Q: The target is phosphoserine phosphatase from Helicobacter cetorum: MQKLAVFDFDSTLVNAETIECLAKAWGALEEVQHITSKAMNGEIDFYKSLVERVSKLKNMPLKLAKEVCENLPLHKGATELINALKAKGYKIVCFSGGFDLATNYYRDLLNLDASFSNTLCVENNVLNGLVGGHMMFSHSKGTMLLALQRLLSIKKENTLVVGDGANDLSMFMHAHTKIAFNAKEILKQHATHCIDEPNLALIKPYI

The starting minibinder is: MSELEEDEKLFRKKIKKIRKKYPDEKDPELYEELLDDIFEEFIFRLKLGNKDPDEDDALKFLQKIFKIVTERFFKYYIKEE

Modelled complex:
Amino acid sequence: MQKLAVFDFDSTLVNAETIECLAKAWGALEEVQHITSKAMNGEIDFYKSLVERVSKLKNMPLKLAKEVCENLPLHKGATELINALKAKGYKIVCFSGGFDLATNYYRDLLNLDASFSNTLCVENNVLNGLVGGHMMFSHSKGTMLLALQRLLSIKKENTLVVGDGANDLSMFMHAHTKIAFNAKEILKQHATHCIDEPNLALIKPYI
Amino acid sequence: MSELEEDEKLFRKKIKKIRKKYPDEKDPELYEELLDDIFEEFIFRLKLGNKDPDEDDALKFLQKIFKIVTERFFKYYIKEE
């Protein structure tokens, strides 16, 4: 039976929030953090938060955005865990509400089978402030996981997921092994295992 | 050249037909519904062709299709704003 492992990206595979790293490099960090606070307070939903935060990156040079996205710190143990999953016959994918500019780079670096995320729109070698893709909503990861399970004929019992946040809840619904990695309390309440140290290699006993 | 390239051509034609179903898709919330419709059609076509897809090729093909759909969405539906 084919096995599937799905990883969240920000604060899971990488020890960073990609949008904040971009905003910091562009001088928009306070604005982006303010919008994040509104979303955490329930004032705006995930979709509106993402659109508004990316709008603050308008005119950012693509070269600068690429430099930021390709220099995110991997979480400790990432390579070790990925190699262990490959040795056990897992297909390994990454789901992110962030951006393919980053996830494609780390997909190749970690030799993942695929990554699925959103796209920052580029015009004339700058970001134009728009964003789109298949990961724009709080439920998108669950929708995509179910679709991949159908495509690959992989059952819930052979599906492992790793995440840290509320937007990972939707994919937890379709997995048997559910790892909350340095996660928010809401995600821990639905996890089969919680890892509260910043080392992905601690997940190996559960693969 | 490959079966995956032929499937890509089929999906490009199918995207155009599904696009007519959603003619006013300047609303980003409808973008996810469009992607889901294309993905269901992709799964249906793949299973109907009696293919056991190479799982690595199927995942790579799916990534490529989603990228193409996203680029079309930007080109035709968002760029005017």

A: All structures and binding outcomes here are computed predictions, not measurements.

Q: The binder's Lys67 grazes the target's Asp100. How does methionine in place of Lys67 look for binding?

A: Unremarkable, with predicted binding unchanged. Methionine only brushes the target's His134, apparently trading one marginal contact for another. The starting design remains the template.

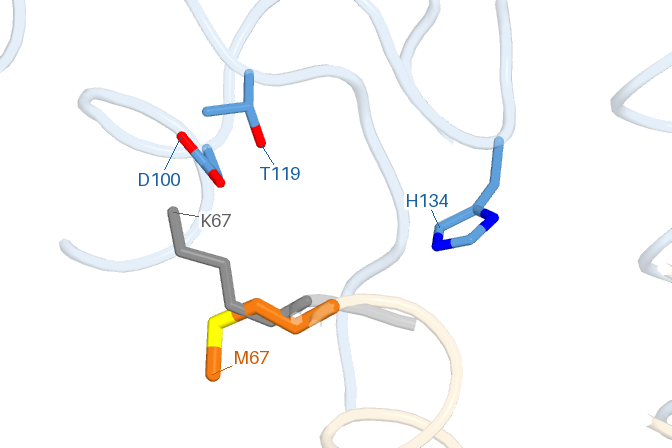
Methionine in place of Lys67, with the old side chain gray, the new one orange, and target Asp100, Thr119 and His134 blue. Here and below, any dashes link polar atoms that lie close in one sampled model; the description keeps to bonds found in a majority of the models.

Q: Rate this round as positive, negative or null for affinity: leucine in place of Glu32, asparagine in place of Glu55 and alanine in place of Leu62. On the target, Glu32 touches Phe137 and hydrogen-bonds to His139, Glu55 meets Gln2, Lys91 and Leu152, and Leu62 rests on Phe116.

A: Positive, by prediction, so this becomes the template. Leu32 loses the hydrogen bond but reaches target His134, Asn55 adds a hydrogen bond to Gln2, and Ala62 largely releases Phe116. Leucine may suit its aromatic neighbours, though no substitution is isolated.

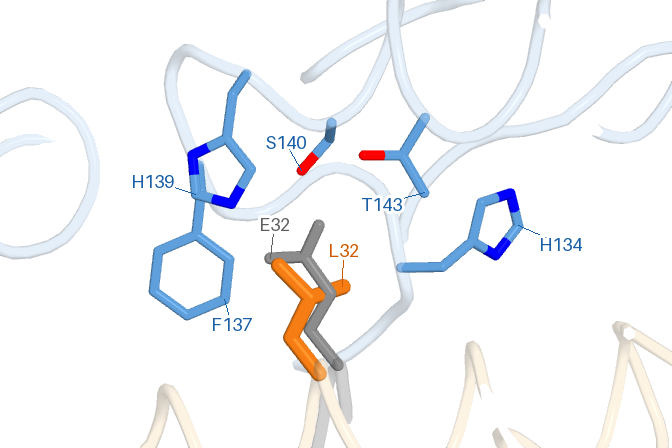
Leucine in place of Glu32, with target His134, Phe137 and His139.

Q: Do methionine in place of Leu32, serine in place of Phe66 and glutamine in place of Glu81 leave binding intact? Leu32 touches target His134, Phe137 and His139, Phe66 meets target Phe116, His134 and Met144, and Glu81 has no lasting partner.

A: Yes, and predicted binding improves greatly, giving a new template. Met32 lies against target Gly133 and Phe137, Ser66 keeps only Phe116, and Gln81 stays free. The binder's Glu29 and Glu33 gain contacts. Removing the bulky ring may let the helices settle differently, but the credit belongs to the set.

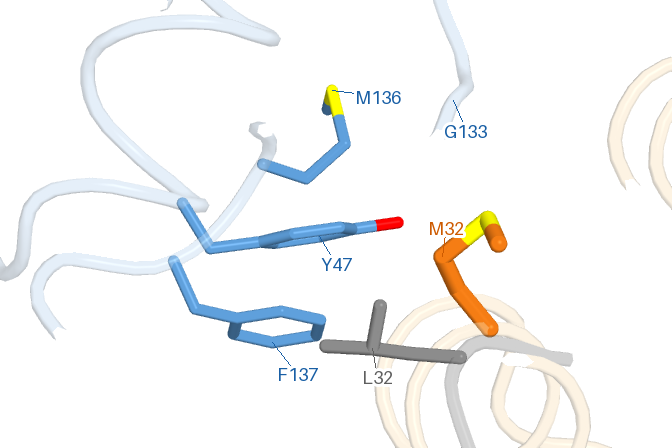
Methionine in place of Leu32, the old binder overlaid on the new pose, with target Gly133 and Phe137.

Q: Does a variant with methionine in place of Asn55, leucine in place of Ala58 and isoleucine in place of Gln63 outperform the template? On the target, Asn55 hydrogen-bonds to Gln2, Ala58 touches Leu151, and Gln63 hydrogen-bonds to Arg107 and the Ser115 backbone.

A: No, it is predicted to underperform and is dropped. The binder shifts, and although Leu58 adds target Leu152, the nonpolar replacements cannot make those hydrogen bonds, a likely cost.

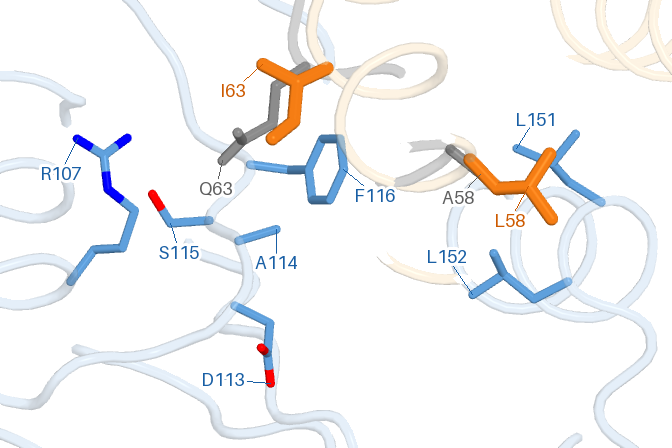
Isoleucine in place of Gln63 and leucine in place of Ala58, with target Arg107, Ser115, Leu151 and Leu152.

Q: With asparagine in place of Phe39, serine in place of Thr70 and alanine in place of Phe74, does the binder hold more tightly? On the target, Phe39 covers His134 and Met144, Thr70 meets Gly133, and Phe74 spans Thr119, Cys121, Val131 and Gly132.

A: Seemingly not; its modelled grip loosens sharply, and the template stays. The pose moves, Asn39 hydrogen-bonds to the Gly133 backbone, Ser70 makes only glancing contacts, and Ala74 disengages. Losing two aromatic rings probably sacrifices much buried surface.

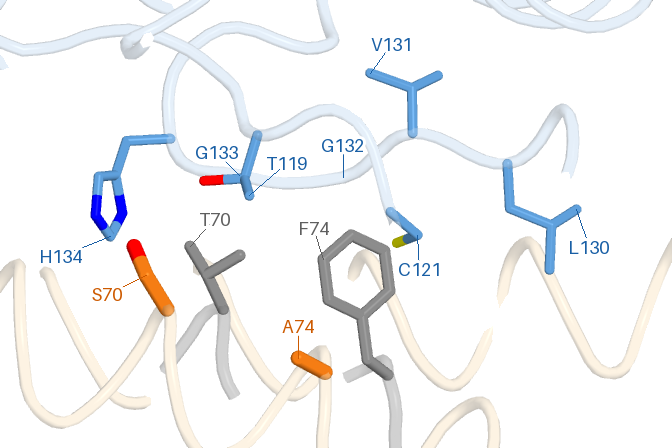
Alanine in place of Phe74 and serine in place of Thr70, with target Thr119, Cys121, Val131 and Gly133.

Q: How do phenylalanine in place of Pro28, threonine in place of Asp36 and valine in place of Gln63 look? Pro28 skims target Tyr47, Asp36 hydrogen-bonds to target His134, and Gln63 holds target Arg107 and Ser115.

A: Poor; predicted binding deteriorates, so none is kept. Phe28 finds target Val131, but Thr36 merely grazes target Thr143, and Val63 retains only packing. Lost hydrogen bonds are again plausible causes.

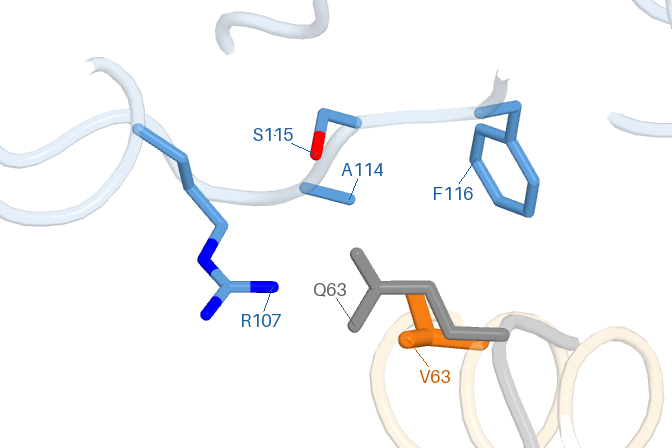
Valine in place of Gln63, with target Arg107, Ala114, Ser115 and Phe116.

Q: Rate alanine in place of Lys47, a second-helix residue with no stable hold on the target.

A: Most likely positive for predicted affinity, and it joins the template. Ala47 nestles against target Arg150, while the binder's Asp36 adds packing against target His134. Removing a long, positive side chain may ease the approach to the positive arginine.

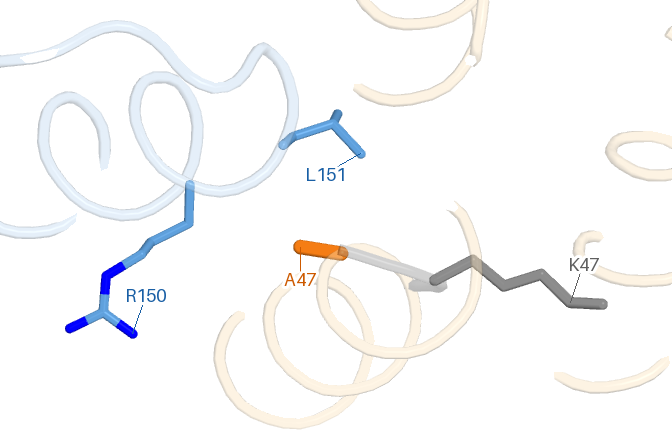
Alanine in place of Lys47, the old binder overlaid on the new pose, with target Arg150 and Leu151.

Q: Do valine in place of Leu46, phenylalanine in place of Ala47 and valine in place of Gln63 leave binding intact? Their present target partners include Leu151, Arg150 and Arg107, respectively.

A: No, they impair predicted binding and are discarded. Val46 loses contact, Phe47 switches to Leu151, and Val63 keeps only target Phe116. Every round replacing Gln63 has fared worse, suggesting its hydrogen bonds matter, though it never changes alone.

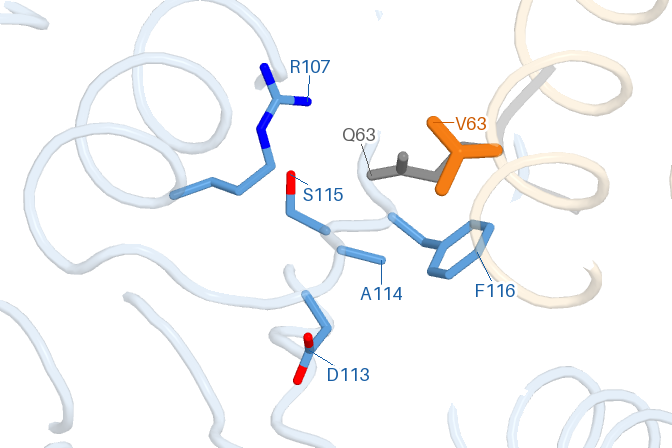
Valine in place of Gln63, with target Arg107, Asp113, Ser115 and Phe116.

Q: Is it correct that alanine in place of Leu46, which leans on target Leu151, outperforms the template?

A: Incorrect; it underperforms in the prediction, so leucine stays. Ala46 scarcely reaches Leu151, and the binder's Asp36 loses its packing against target His134. Alanine, like valine, may be too short here.

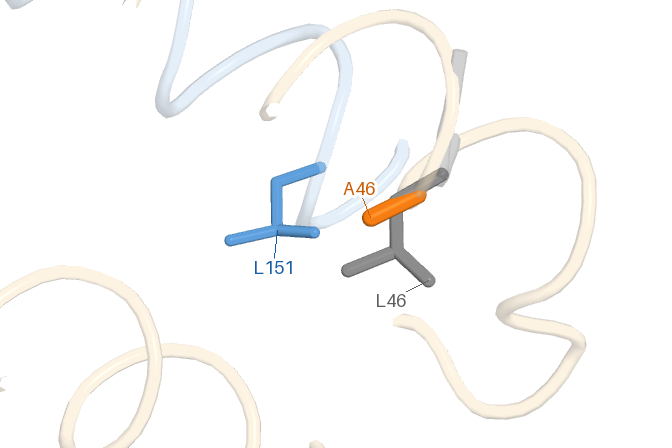
Alanine in place of Leu46, with target Leu151.

Q: Val69, on the binder's third helix, touches target His134. Does serine in place of Val69 tighten the hold?

A: Seemingly yes, as modelled, making this the template. Ser69 keeps the contact and adds a hydrogen bond, its hydroxyl suiting histidine's polar ring. That apparently outweighs losses elsewhere, including binder Leu46's contact with target Leu151 and binder Asn55's bond to target Gln2.

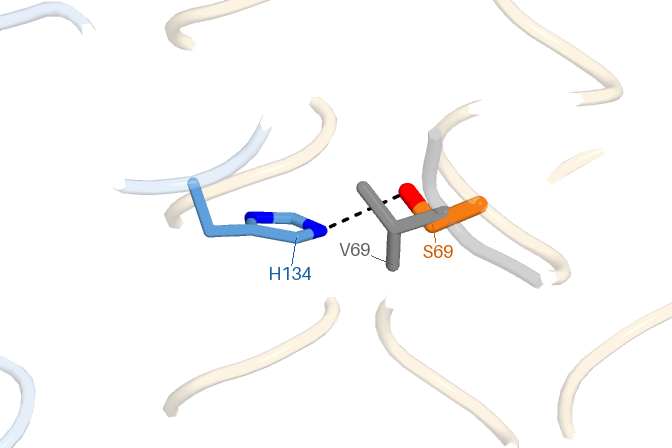
Serine in place of Val69, with target His134.

Q: How do valine in place of Glu29, threonine in place of Phe39 and threonine in place of Asp54 look? On the target, Glu29 touches Tyr47 and Phe137 and forms a salt bridge with Lys48, Phe39 covers His134 and Met144, and Asp54 brushes Gln2 and Lys91.

A: Poor; computed binding weakens, and the template stands. Val29 keeps the aromatic contacts without the salt bridge, Thr39 loses Met144, and Thr54 is free. The missing charge or the missing ring could be responsible.

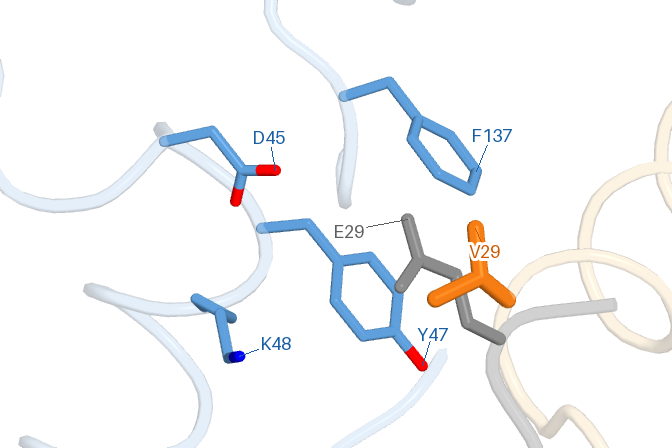
Valine in place of Glu29, with target Asp45, Tyr47, Lys48 and Phe137.

Q: Rate threonine in place of Ile18, tyrosine in place of Phe39 and leucine in place of Ala58. Ile18 is outside the interface, Phe39 meets target His134 and Met144, and Ala58 meets target Leu151.

A: Null for predicted affinity, so the template is unchanged. Thr18 stays uninvolved, Tyr39 keeps both partners, and Leu58 adds target Leu152. Unlike asparagine or threonine, tyrosine preserves the ring, which may be what position 39 needs.

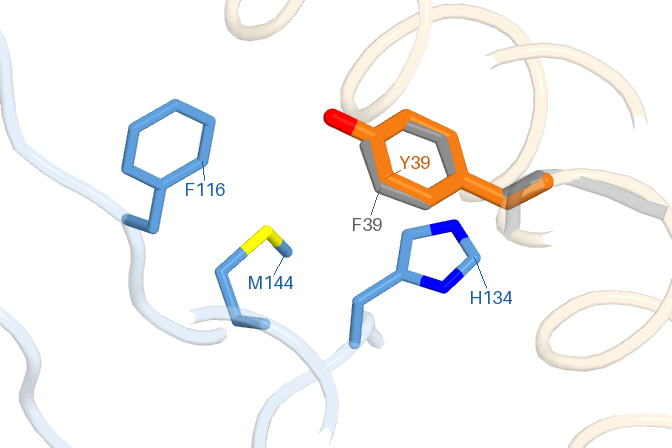
Tyrosine in place of Phe39, with target Phe116, His134 and Met144.

Q: Do isoleucine in place of Met32, histidine in place of Leu59 and serine in place of Phe74 leave binding intact? Met32 and Phe74 cover target loops around Phe137 and Val131, while Leu59 sits among target Val93, Ala114, Phe116, Leu148 and Leu152.

A: No, predicted binding suffers severely, and the template stays. No reliable arrangement emerges, so the new contacts are unknown. Polar side chains at two largely hydrophobic sites are a plausible cause.

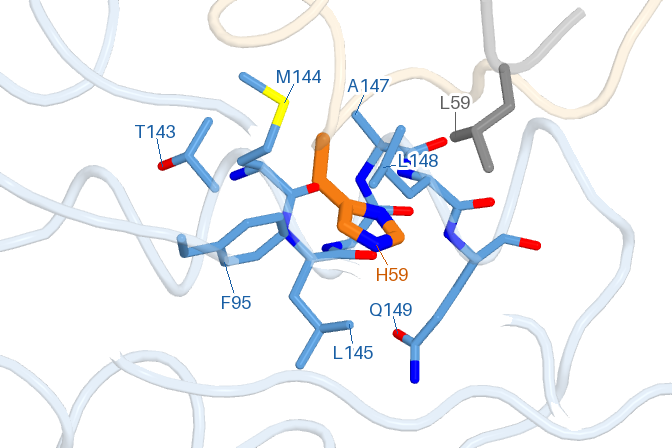
Histidine in place of Leu59, the variant overlaid on the template's pose, with target Phe95, Met144 and Leu148.

Q: Does a variant with glutamine in place of Glu40, glutamate in place of Asn50 and glutamate in place of Lys79 outperform the template? On the target, Glu40 touches Thr143, Asn50 grazes Leu151, and Lys79 skims Cys121, Val122 and Asn128.

A: No, it is expected to underperform and is set aside. Gln40 gains a hydrogen bond to the Thr143 backbone, neither new glutamate engages, and the binder's Asp36 loses its bond to target His134. That loss may contribute, but the contacts give no clear explanation.

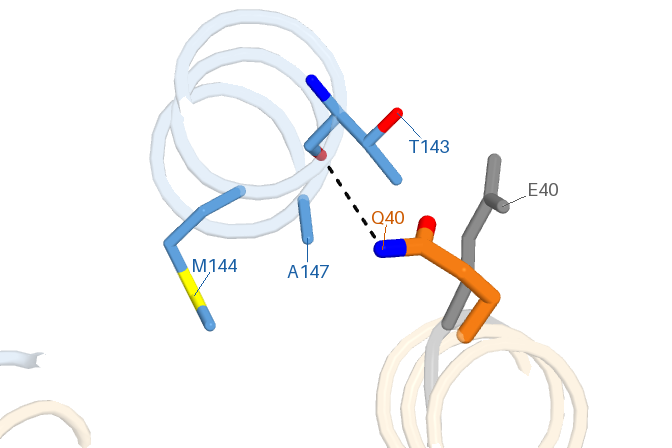
Glutamine in place of Glu40, with target Thr143, Met144 and Ala147.

Q: Does methionine in place of Ala62, which rests on target Phe116, hold the target more tightly?

A: Seemingly not; the predicted grip stays similar, so alanine remains. Met62 adds target Met144, Ala147, Leu148 and Leu151, but the binder's Met32 and Leu59 shed contacts, perhaps cancelling the gain.

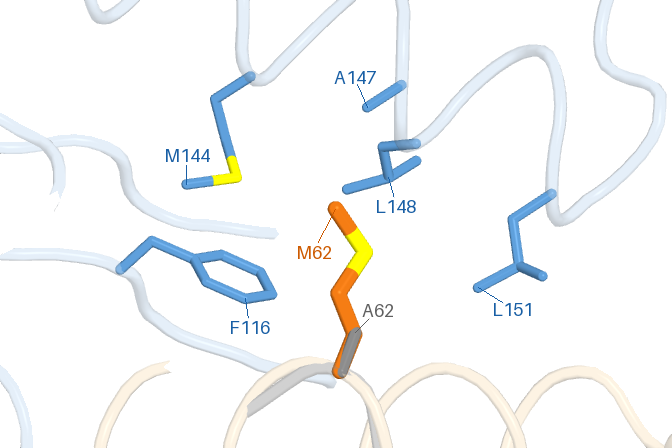
Methionine in place of Ala62, with target Phe116, Met144, Leu148 and Leu151.

Q: Which design comes out best?

A: The template from round ten, predicted to bind far better than the start. It carries Met32, Ala47, Asn55, Ala62, Ser66, Ser69 and Gln81: MSELEEDEKLFRKKIKKIRKKYPDEKDPELYMELLDDIFEEFIFRLALGNKDPDNDDALKFAQKISKISTERFFKYYIKEQ

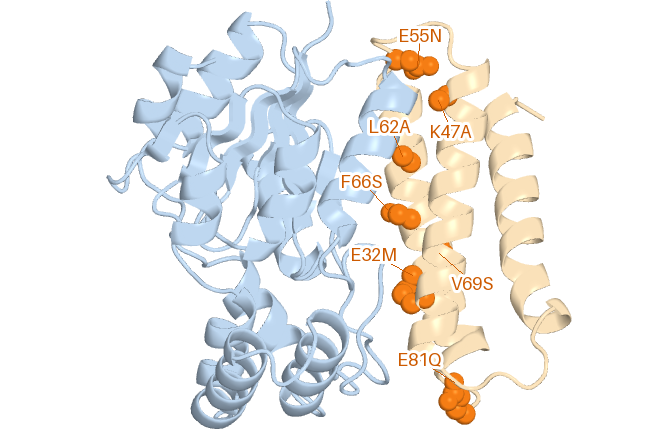
The final complex, with the target pale blue, the binder pale orange and side chains that differ from the start as orange spheres.

Q: What does this target want from a binder?

A: The predictions favor hydrophobic anchors on the binder's second and third helices: Leu59 beside target Phe116 and Leu148, Phe74 and Met32 on the target's loops, and an aromatic ring at position 39. Around these, they favor polar partners: Gln63 for target Arg107 and Ser115, Asp36 and Ser69 for target His134, and Glu29 for target Lys48. Alanine suits binder position 47, and small residues suffice at 62 and 66.

They disfavor shrinking the anchors or making them strongly polar, removing Gln63's hydrogen bonds, shortening Leu46, and placing lysine near target Arg150. The evidence is most direct at binder positions 46, 47, 62 and 69; the rest is inferred from combined substitutions.